# Nanobody replacements against a CopG family protein

The nanobody covers a patch of helices and loops in the C-terminal half of its target, a CopG family ribbon-helix-helix protein from unclassified Candidatus Bathyarchaeota. This surface mixes charged and hydrophobic side chains.

Target: MQKTAERLVVPVRFSRSEIEKIDKTVERLGLKSRSELIREATEKYIQEAGSLKVIEIRDNVSLQEAKAEILAYLRHHKEAETFDIANDLRLDLDLTVRALKELWEEGKVS

Starting nanobody: QVKLEESGGGSVQTGGSLRLTCAASGRTFSRYEMGWFRQAPGKEREFVSGISRDGGRTGYADSVKGRFTISRDNAKNTVDLQMNSLKPEDTAIYYCAALGVYTGDGRTIIEFYWGQGTQVTVSS

Computed backbone of the complex, before any changes:
């Protein structure tokens, strides 16, 4: 059982339509409160925004360089989505997808 | 493992809209990220849009950002591409694709499955 954490009040205004969406989502997910939904959504957004803010896409990576880096990356990752690969290697998504497509064509795998 | 079938293609005028649907058959649909590619005559097949397994992340080629929206419904095993503000440059065969990437025992496996394509023609 965790200790009770100190919590502060942050007043926030929502429109009527936003509240209706929040309440429907709370019910759909089986959450206990609006506050629970808002906290979880905020934590998720901060995590995603932090990733986006830290990650800068490299401009001068050739297709051949991207392929080599992706292969090296995949040696240490059991499975990955193109979004994870692009994010972790700081590659443009289009370049990442093109590199994966070429690797697939060269490897002749299903 | 995955069979993909596109629908919704056709002819429209510049500025028009079309919605493409990709229906997948297979019990593993939710294991694949999905995407749309297109191929214009005389050009290589190019990435248009992609969506993560759970639908929470999307990406777009620069040429379609703001005009196209990808979505998926894992309960129905479908992926849609809403195409708005269409231009003659969007004329192509559009292909649905399913992609899986995983590594086991030091071997990398990349799975790509492709649909048959659906023609989109945008006239001026």
């Amino acid at each position: 059982m965790q200790k009770t954490a100190e919590r502060l009040v942050v007043p926030v205004r929502f429109s009527r339509s936003e509240i209706e969406k929040i309440d429907k989502t709370v019910e759909r997910l089986g959450l206990k409160s609006r506050s629970e939904l808002i906290r979880e959504a905020t934590e998720k957004y901060i995590q995603e925004a932090g990733s986006l803010k830290v990650i800068e896409i490299r401009d001068n990576v050739s297709l051949q360089e991207a392929k080599a880096e992706i292969l090296a990356y995949l040696r240490h990752h059991k499975e990955a989505e193109t979004f994870d690969i692009a994010n972790d290697l700081r590659l443009d998504l289009d370049l990442t997808v093109r590199a994966l497509k070429e690797l697939w064509e060269e490897g002749k795998v299903s | 493992q995955v069979k993909l079938e596109e629908s919704g293609g056709g002819s429209v005028q510049t500025g028009g809209s079309l919605r493409l649907t990709c229906a997948a058959s297979g019990r593993t649909f939710s294991r694949y990220e999905m995407g749309w590619f297109r191929q214009a005559p005389g050009k290589e097949r190019e990435f248009v849009s992609g969506i993560s397994r759970d639908g929470g992340r999307t990406g777009y080629a620069d040429s379609v950002k703001g005009r196209f929206t990808i979505s998926r419904d894992n309960a129905k095993n479908t992926v849609d591409l809403q195409m708005n503000s269409l231009k003659p440059e969007d004329t192509a065969i559009y292909y649905c694709a399913a992609l899986g990437v995983y590594t086991g025992d030091g071997r990398t496996i990349i799975e790509f499955y492709w649909g048959q394509g659906t023609q989109v023609t945008v006239s001026s």

All structures and binding effects here are predictions and may be mistaken. Numbering runs sequentially along each chain. Each candidate is compared with its parent, the best design so far, and its replacements carry forward only if it becomes the new parent.

## Valine 101 to leucine, threonine 108 to proline

Q: What do these CDR3 replacements do?

A: The candidate is predicted to bind better and becomes the parent. Leu101 keeps valine's backbone hydrogen bond to target Ala80 and trades contact with Leu74 for Ala80, Glu81, Thr82 and Leu100. Pro108 retains threonine's contact with target Leu74, adds Arg75 and Val109, and forms a backbone hydrogen bond with Ser110. Broader packing may explain the gain.

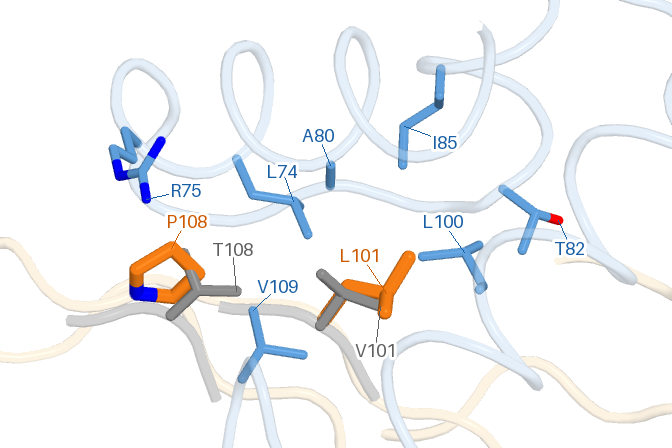
Valine 101 to leucine and threonine 108 to proline near target Leu74, Ala80 and Val109, with old side chains gray, new ones orange and target residues blue. These views use one predicted model apiece and draw its polar contacts as dashes; only those that persist from model to model count as bonds in the text.

## Glycine 50 to isoleucine, isoleucine 51 to glutamine, glycine 59 to methionine

Q: How does this altered CDR2 fare?

A: The modelled interaction gets weaker. The glycines only graze the target, whereas Ile50 meets its Thr82 and Phe83, and Met59 its Phe83 and Leu93. Position 51 stays marginal. Binder Pro108 loses target Val109 and Ser110, so local filling may disturb the fit elsewhere.

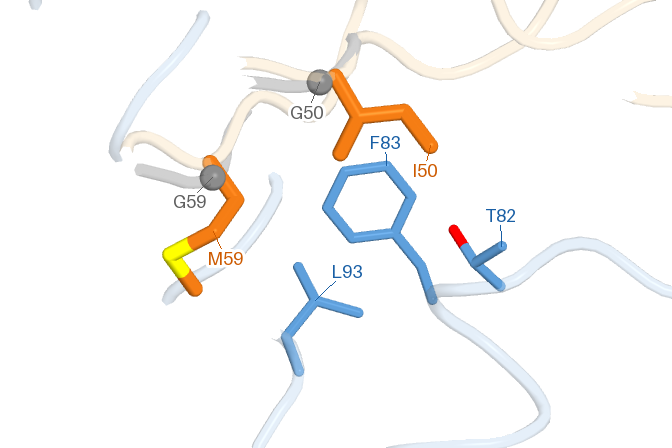
Glycine 50 to isoleucine and glycine 59 to methionine beside target Thr82, Phe83 and Leu93.

## Isoleucine 51 to arginine, glycine 56 to asparagine, threonine 58 to serine

Q: What follows from a more polar CDR2?

A: Predicted binding is about the same, and the parent stays. Arg51 gains a salt bridge to target Glu43, without evident benefit. Positions 56 and 58 make little or no contact before or after.

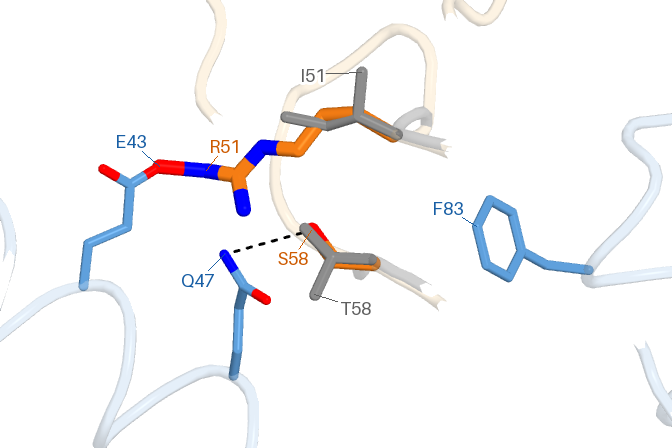
Isoleucine 51 to arginine and threonine 58 to serine, with target Glu43, Gln47 and Phe83.

## Glycine 59 to isoleucine, phenylalanine 112 to glutamine

Q: What happens with this CDR2 and CDR3 pairing?

A: It is predicted to impair binding greatly, and no reliable pose emerges. The parent's Phe112 rests against target Lys101 and Trp104, a surface that polar glutamine may suit poorly. Ile59 could also contribute.

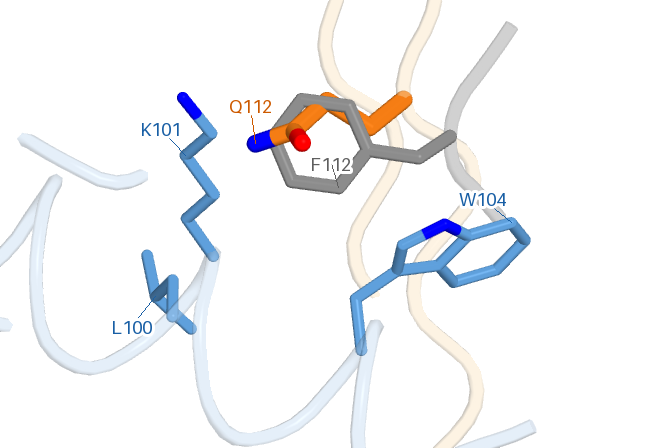
Phenylalanine 112 to glutamine near target Leu100, Lys101 and Trp104.

## Glutamate 33 to histidine, leucine 101 to tyrosine

Q: What do rings in CDR1 and CDR3 bring?

A: The candidate is predicted to bind far worse, with an uncertain pose. Histidine may not reproduce Glu33's hydrogen bonds to target Thr82, and tyrosine may crowd the space Leu101 occupies.

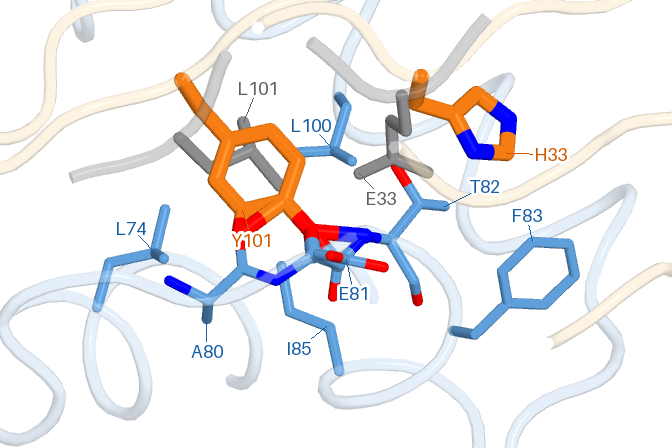
Glutamate 33 to histidine and leucine 101 to tyrosine around target Ala80, Thr82 and Leu100.

## Arginine 53 to lysine, threonine 58 to asparagine, leucine 101 to isoleucine

Q: How do these conservative CDR2 and CDR3 replacements compare?

A: The modelled interaction is essentially unchanged, so the parent remains. Lys53 loses arginine's salt bridges to target Glu79 and Glu81. Ile101 keeps the backbone bond to target Ala80 and adds contact with Leu74 and Ile85, possibly compensating. Position 58 remains peripheral.

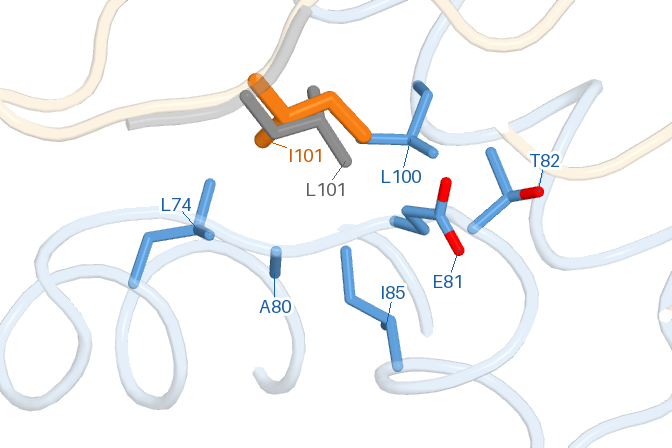
Leucine 101 to isoleucine among target Leu74, Ala80, Ile85 and Leu100.

## Glutamate 33 to aspartate, leucine 99 to phenylalanine

Q: What comes of a shorter CDR1 acid and a bulkier CDR3 residue?

A: The modelled interaction gets much weaker. Asp33 still hydrogen-bonds to target Thr82 but loses glutamate's packing against Glu81 and Thr82, suggesting that length matters. Phe99, like leucine, hardly reaches the target, though its bulk could share the blame.

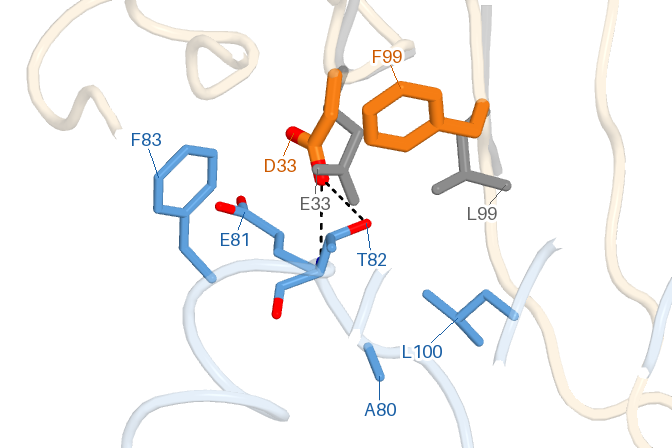
Glutamate 33 to aspartate and leucine 99 to phenylalanine near target Glu81, Thr82 and Leu100.

## Tyrosine 102 to leucine, arginine 107 to tyrosine, isoleucine 110 to tryptophan

Q: How does this CDR3 trio perform?

A: It is predicted to bind worse. Leu102 loses tyrosine's contact with target Glu79, and position 107 still has no steady partner. Trp110 leaves target Leu74 and Leu103 for Glu81, Thr82 and Ile85. The pose shifts and binder Leu101 loses its backbone bond, perhaps through crowding by tryptophan.

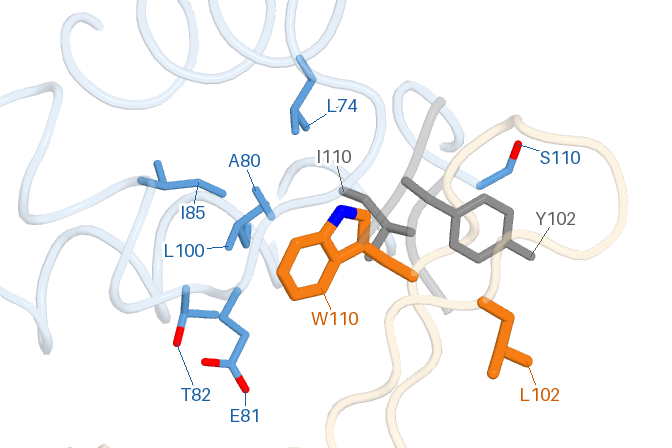
Isoleucine 110 to tryptophan and tyrosine 102 to leucine, with target Leu74, Thr82 and Ile85.

## Serine 30 to aspartate, glycine 100 to arginine, phenylalanine 112 to tryptophan

Q: What results from two new charges and a larger ring?

A: Together they are predicted to improve binding, making this the parent. In CDR3, Arg100 forms a salt bridge with target Glu79 where glycine had no partner. Trp112 keeps target Lys101 and Trp104 and adds Leu100. Either could help, while position 30 in CDR1 stays off the interface.

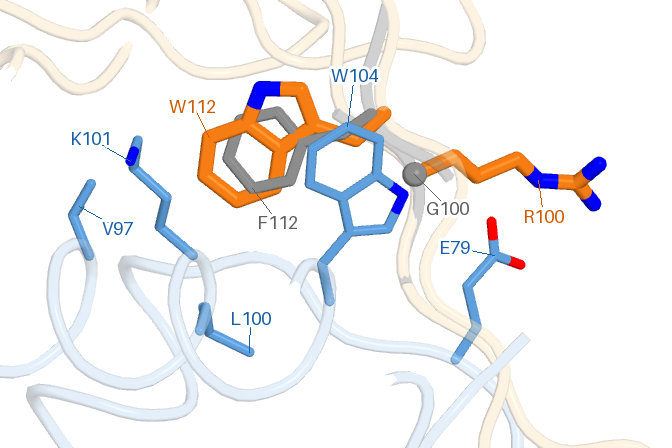
Glycine 100 to arginine and phenylalanine 112 to tryptophan, with target Glu79, Leu100, Lys101 and Trp104.

## Threonine 28 to glycine, threonine 103 to leucine, isoleucine 110 to alanine

Q: What effect do these CDR1 and CDR3 replacements have?

A: The modelled interaction gets stronger, and this candidate becomes the parent. Leu103 trades threonine's hydrogen bonds to the backbone of target Leu74 and His77 for packing against Arg75, His77 and Lys78, keeping its backbone bond to Lys78. Ala110 gives up target Leu100 and Trp104 but gains a backbone bond to Val109, perhaps letting the loop settle. Position 28 has no steady contact either way.

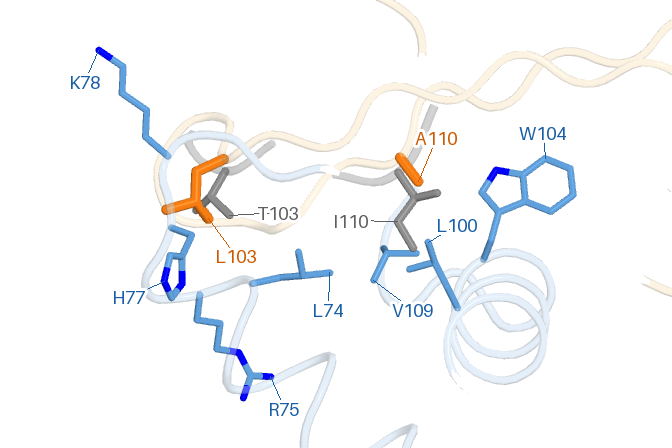
Threonine 103 to leucine and isoleucine 110 to alanine beside target Arg75, His77, Lys78 and Val109.

## Glutamate 33 to proline, glycine 50 to leucine, isoleucine 51 to methionine

Q: How does a more hydrophobic CDR1 and CDR2 fare?

A: The candidate is predicted to bind far worse. Pro33 removes a like charge near target Glu81, but also the hydrogen bonds to Thr82, plausibly the greater effect. Leu50 adds packing on target Thr82 and Phe83, and position 51 remains marginal.

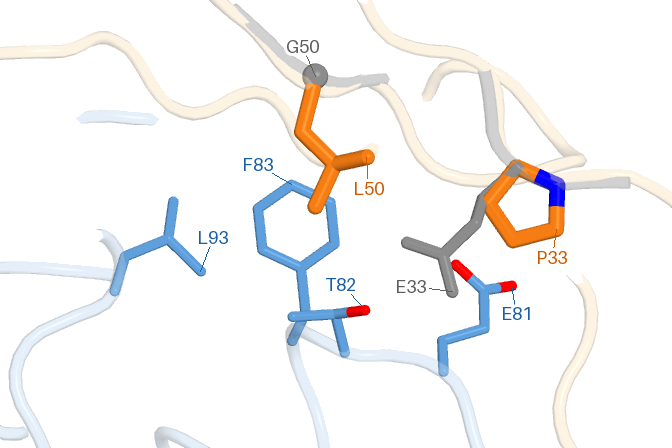
Glutamate 33 to proline and glycine 50 to leucine near target Glu81, Thr82 and Phe83.

## Glutamate 33 to aspartate, proline 108 to serine, tryptophan 112 to tyrosine

Q: What happens when three interface side chains change?

A: Predicted binding is much worse, and the pose cannot be trusted. The replacements shorten the partner of target Thr82, remove the proline against Leu74 and Arg75, and shrink the ring against Trp104. Their effects cannot be separated.

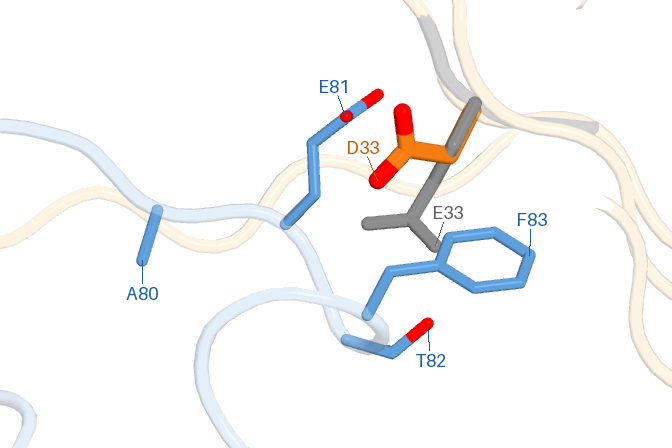
Glutamate 33 to aspartate, overlaid on the parent's pose near target Glu81 and Thr82.

## Glycine 59 to threonine, tryptophan 112 to glutamate

Q: What do these polar CDR2 and CDR3 residues do?

A: They are predicted to impair binding severely. Glu112 loses all of tryptophan's packing on target Leu100, Lys101 and Trp104, a likely cost. Thr59 meets target Phe83 and Leu93, but the binder's framework residues Phe37 and Phe47 lose Val97.

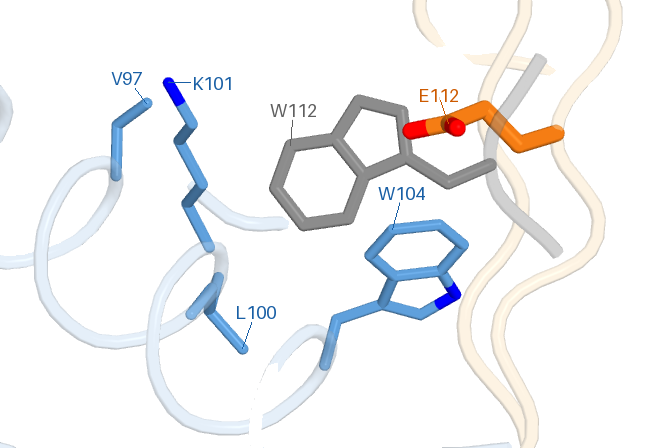
Tryptophan 112 to glutamate beside target Leu100, Lys101 and Trp104.

## Serine 52 to aspartate, glycine 59 to proline, isoleucine 109 to valine

Q: How does this CDR2 and CDR3 combination compare?

A: The modelled interaction gets weaker. Asp52 loses serine's contact with target Phe83 and sits near Glu81, which may repel it. Binder Arg57 also loses its salt bridge to that glutamate. Pro59 meets target Leu93, while binder position 109 stays marginal.

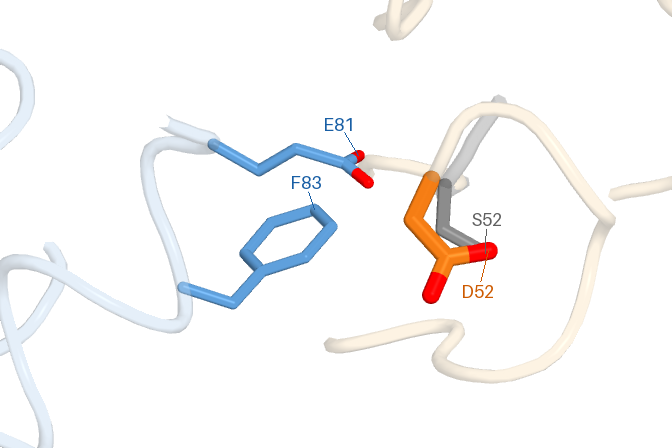
Serine 52 to aspartate near target Glu81 and Phe83.

## Glycine 59 to tyrosine, isoleucine 109 to valine

Q: What about a CDR2 ring with the shorter CDR3 residue?

A: The candidate is predicted to bind worse. Tyr59 gains packing on target Phe83 and Leu93, and the new valine on Ser110, while binder Phe47 loses target Asp94. These contacts do not clearly explain the decline.

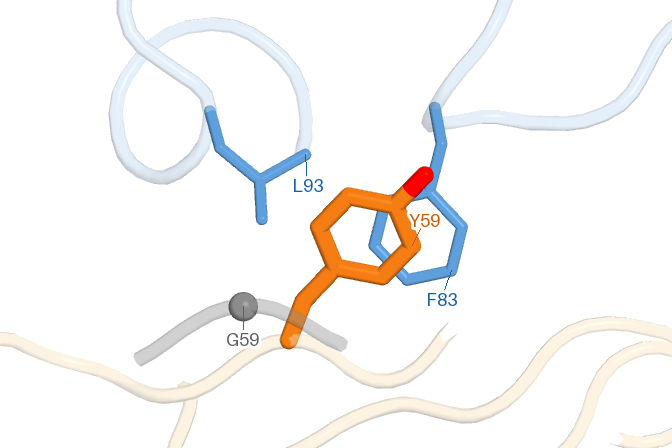
Glycine 59 to tyrosine beside target Phe83 and Leu93.

## Serine 52 to phenylalanine, isoleucine 109 to valine

Q: And with the ring elsewhere in CDR2?

A: The modelled interaction gets far weaker, with no dependable pose. The parent's small Ser52 already touches target Phe83, so phenylalanine may not fit, although the valine's share is unknown.

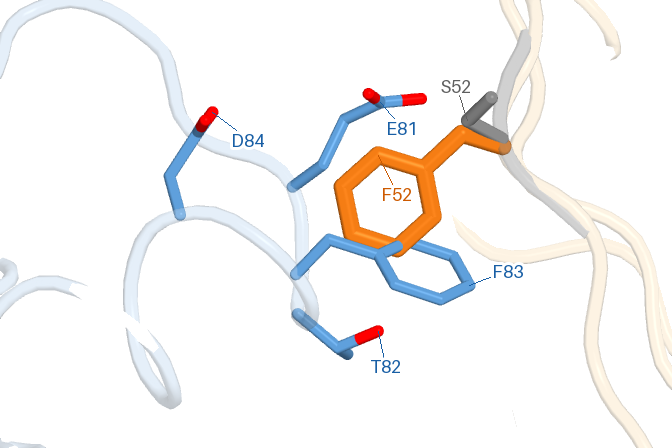
Serine 52 to phenylalanine, overlaid on the parent's pose near target Glu81, Phe83 and Asp84.

## Tyrosine 102 to aspartate, isoleucine 109 to threonine, alanine 110 to glycine

Q: How do smaller CDR3 residues fare?

A: They are predicted to impair binding. Gly110's backbone bond moves from target Val109 to Ser110, which Thr109 also touches. Asp102, like tyrosine, makes little contact, but binder Arg100 loses its salt bridge and Leu101 its backbone bond. Added negative charge or flexibility may unsettle the loop.

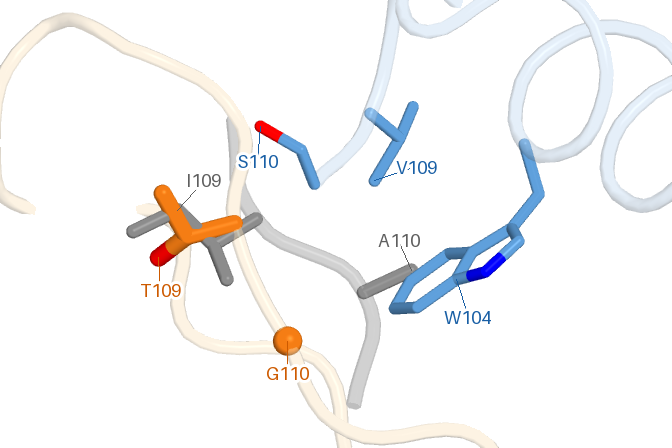
Isoleucine 109 to threonine and alanine 110 to glycine near target Trp104, Val109 and Ser110.

## Arginine 57 to tryptophan, tyrosine 102 to methionine

Q: What follows from these CDR2 and CDR3 replacements?

A: The candidate is predicted to bind worse. Trp57 keeps contact with target Phe83 and adds Lys53, but forfeits arginine's salt bridges to Glu81 and Asp84, the likeliest cost. Position 102 stays peripheral.

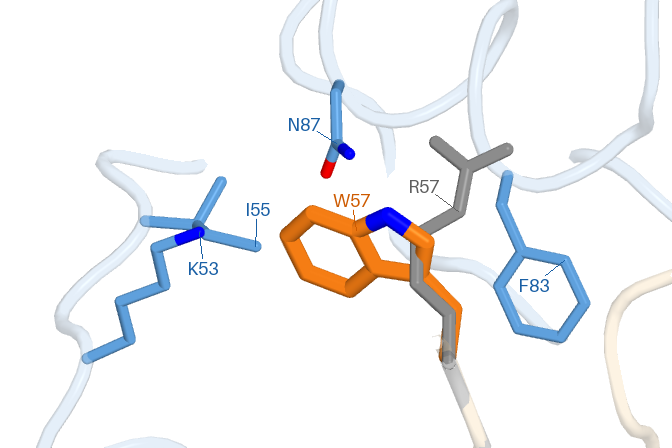
Arginine 57 to tryptophan with target Lys53, Ile55, Phe83 and Asn87.

## The resulting design

The best design carries Gly28, Asp30, Arg100, Leu101, Leu103, Pro108, Ala110 and Trp112. It is predicted to bind far better than the start, with a confidently modelled interface.

Final nanobody: QVKLEESGGGSVQTGGSLRLTCAASGRGFDRYEMGWFRQAPGKEREFVSGISRDGGRTGYADSVKGRFTISRDNAKNTVDLQMNSLKPEDTAIYYCAALRLYLGDGRPIAEWYWGQGTQVTVSS

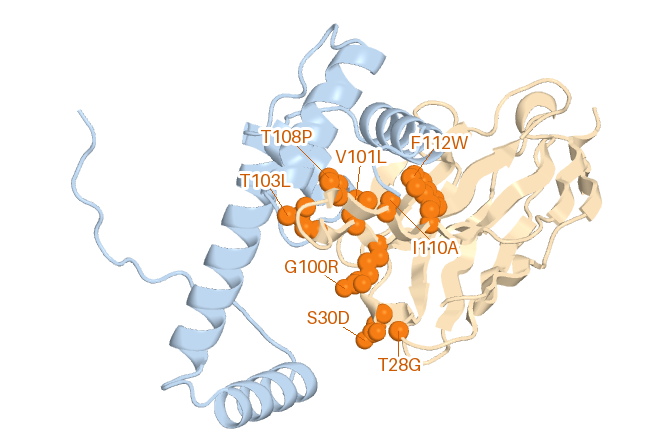
The final complex, with the target pale blue, the binder pale orange and replaced side chains as orange spheres.

## What this target wants

Since every candidate combines replacements, single-position preferences are inferences. The predictions favor Glu33 hydrogen-bonded to target Thr82, with arginines at binder positions 53, 57 and 100 facing the target's acidic Glu79, Glu81 and Asp84. Lysine appears tolerable at 53.

In CDR3, they favor leucine or isoleucine at 101, Leu103 and Pro108 along target residues 74 to 78, and small Ala110, supported by backbone bonds to target Ala80, Lys78 and Val109. Position 112 suits a large hydrophobic ring against target Leu100, Lys101 and Trp104, while framework Phe37 and Phe47 cover target Val97.

The predictions discourage replacing Glu33 or Tyr102, putting polar residues at 112, adding bulk or negative charge at 52, and enlarging Gly50 or Gly59, even where that adds contacts.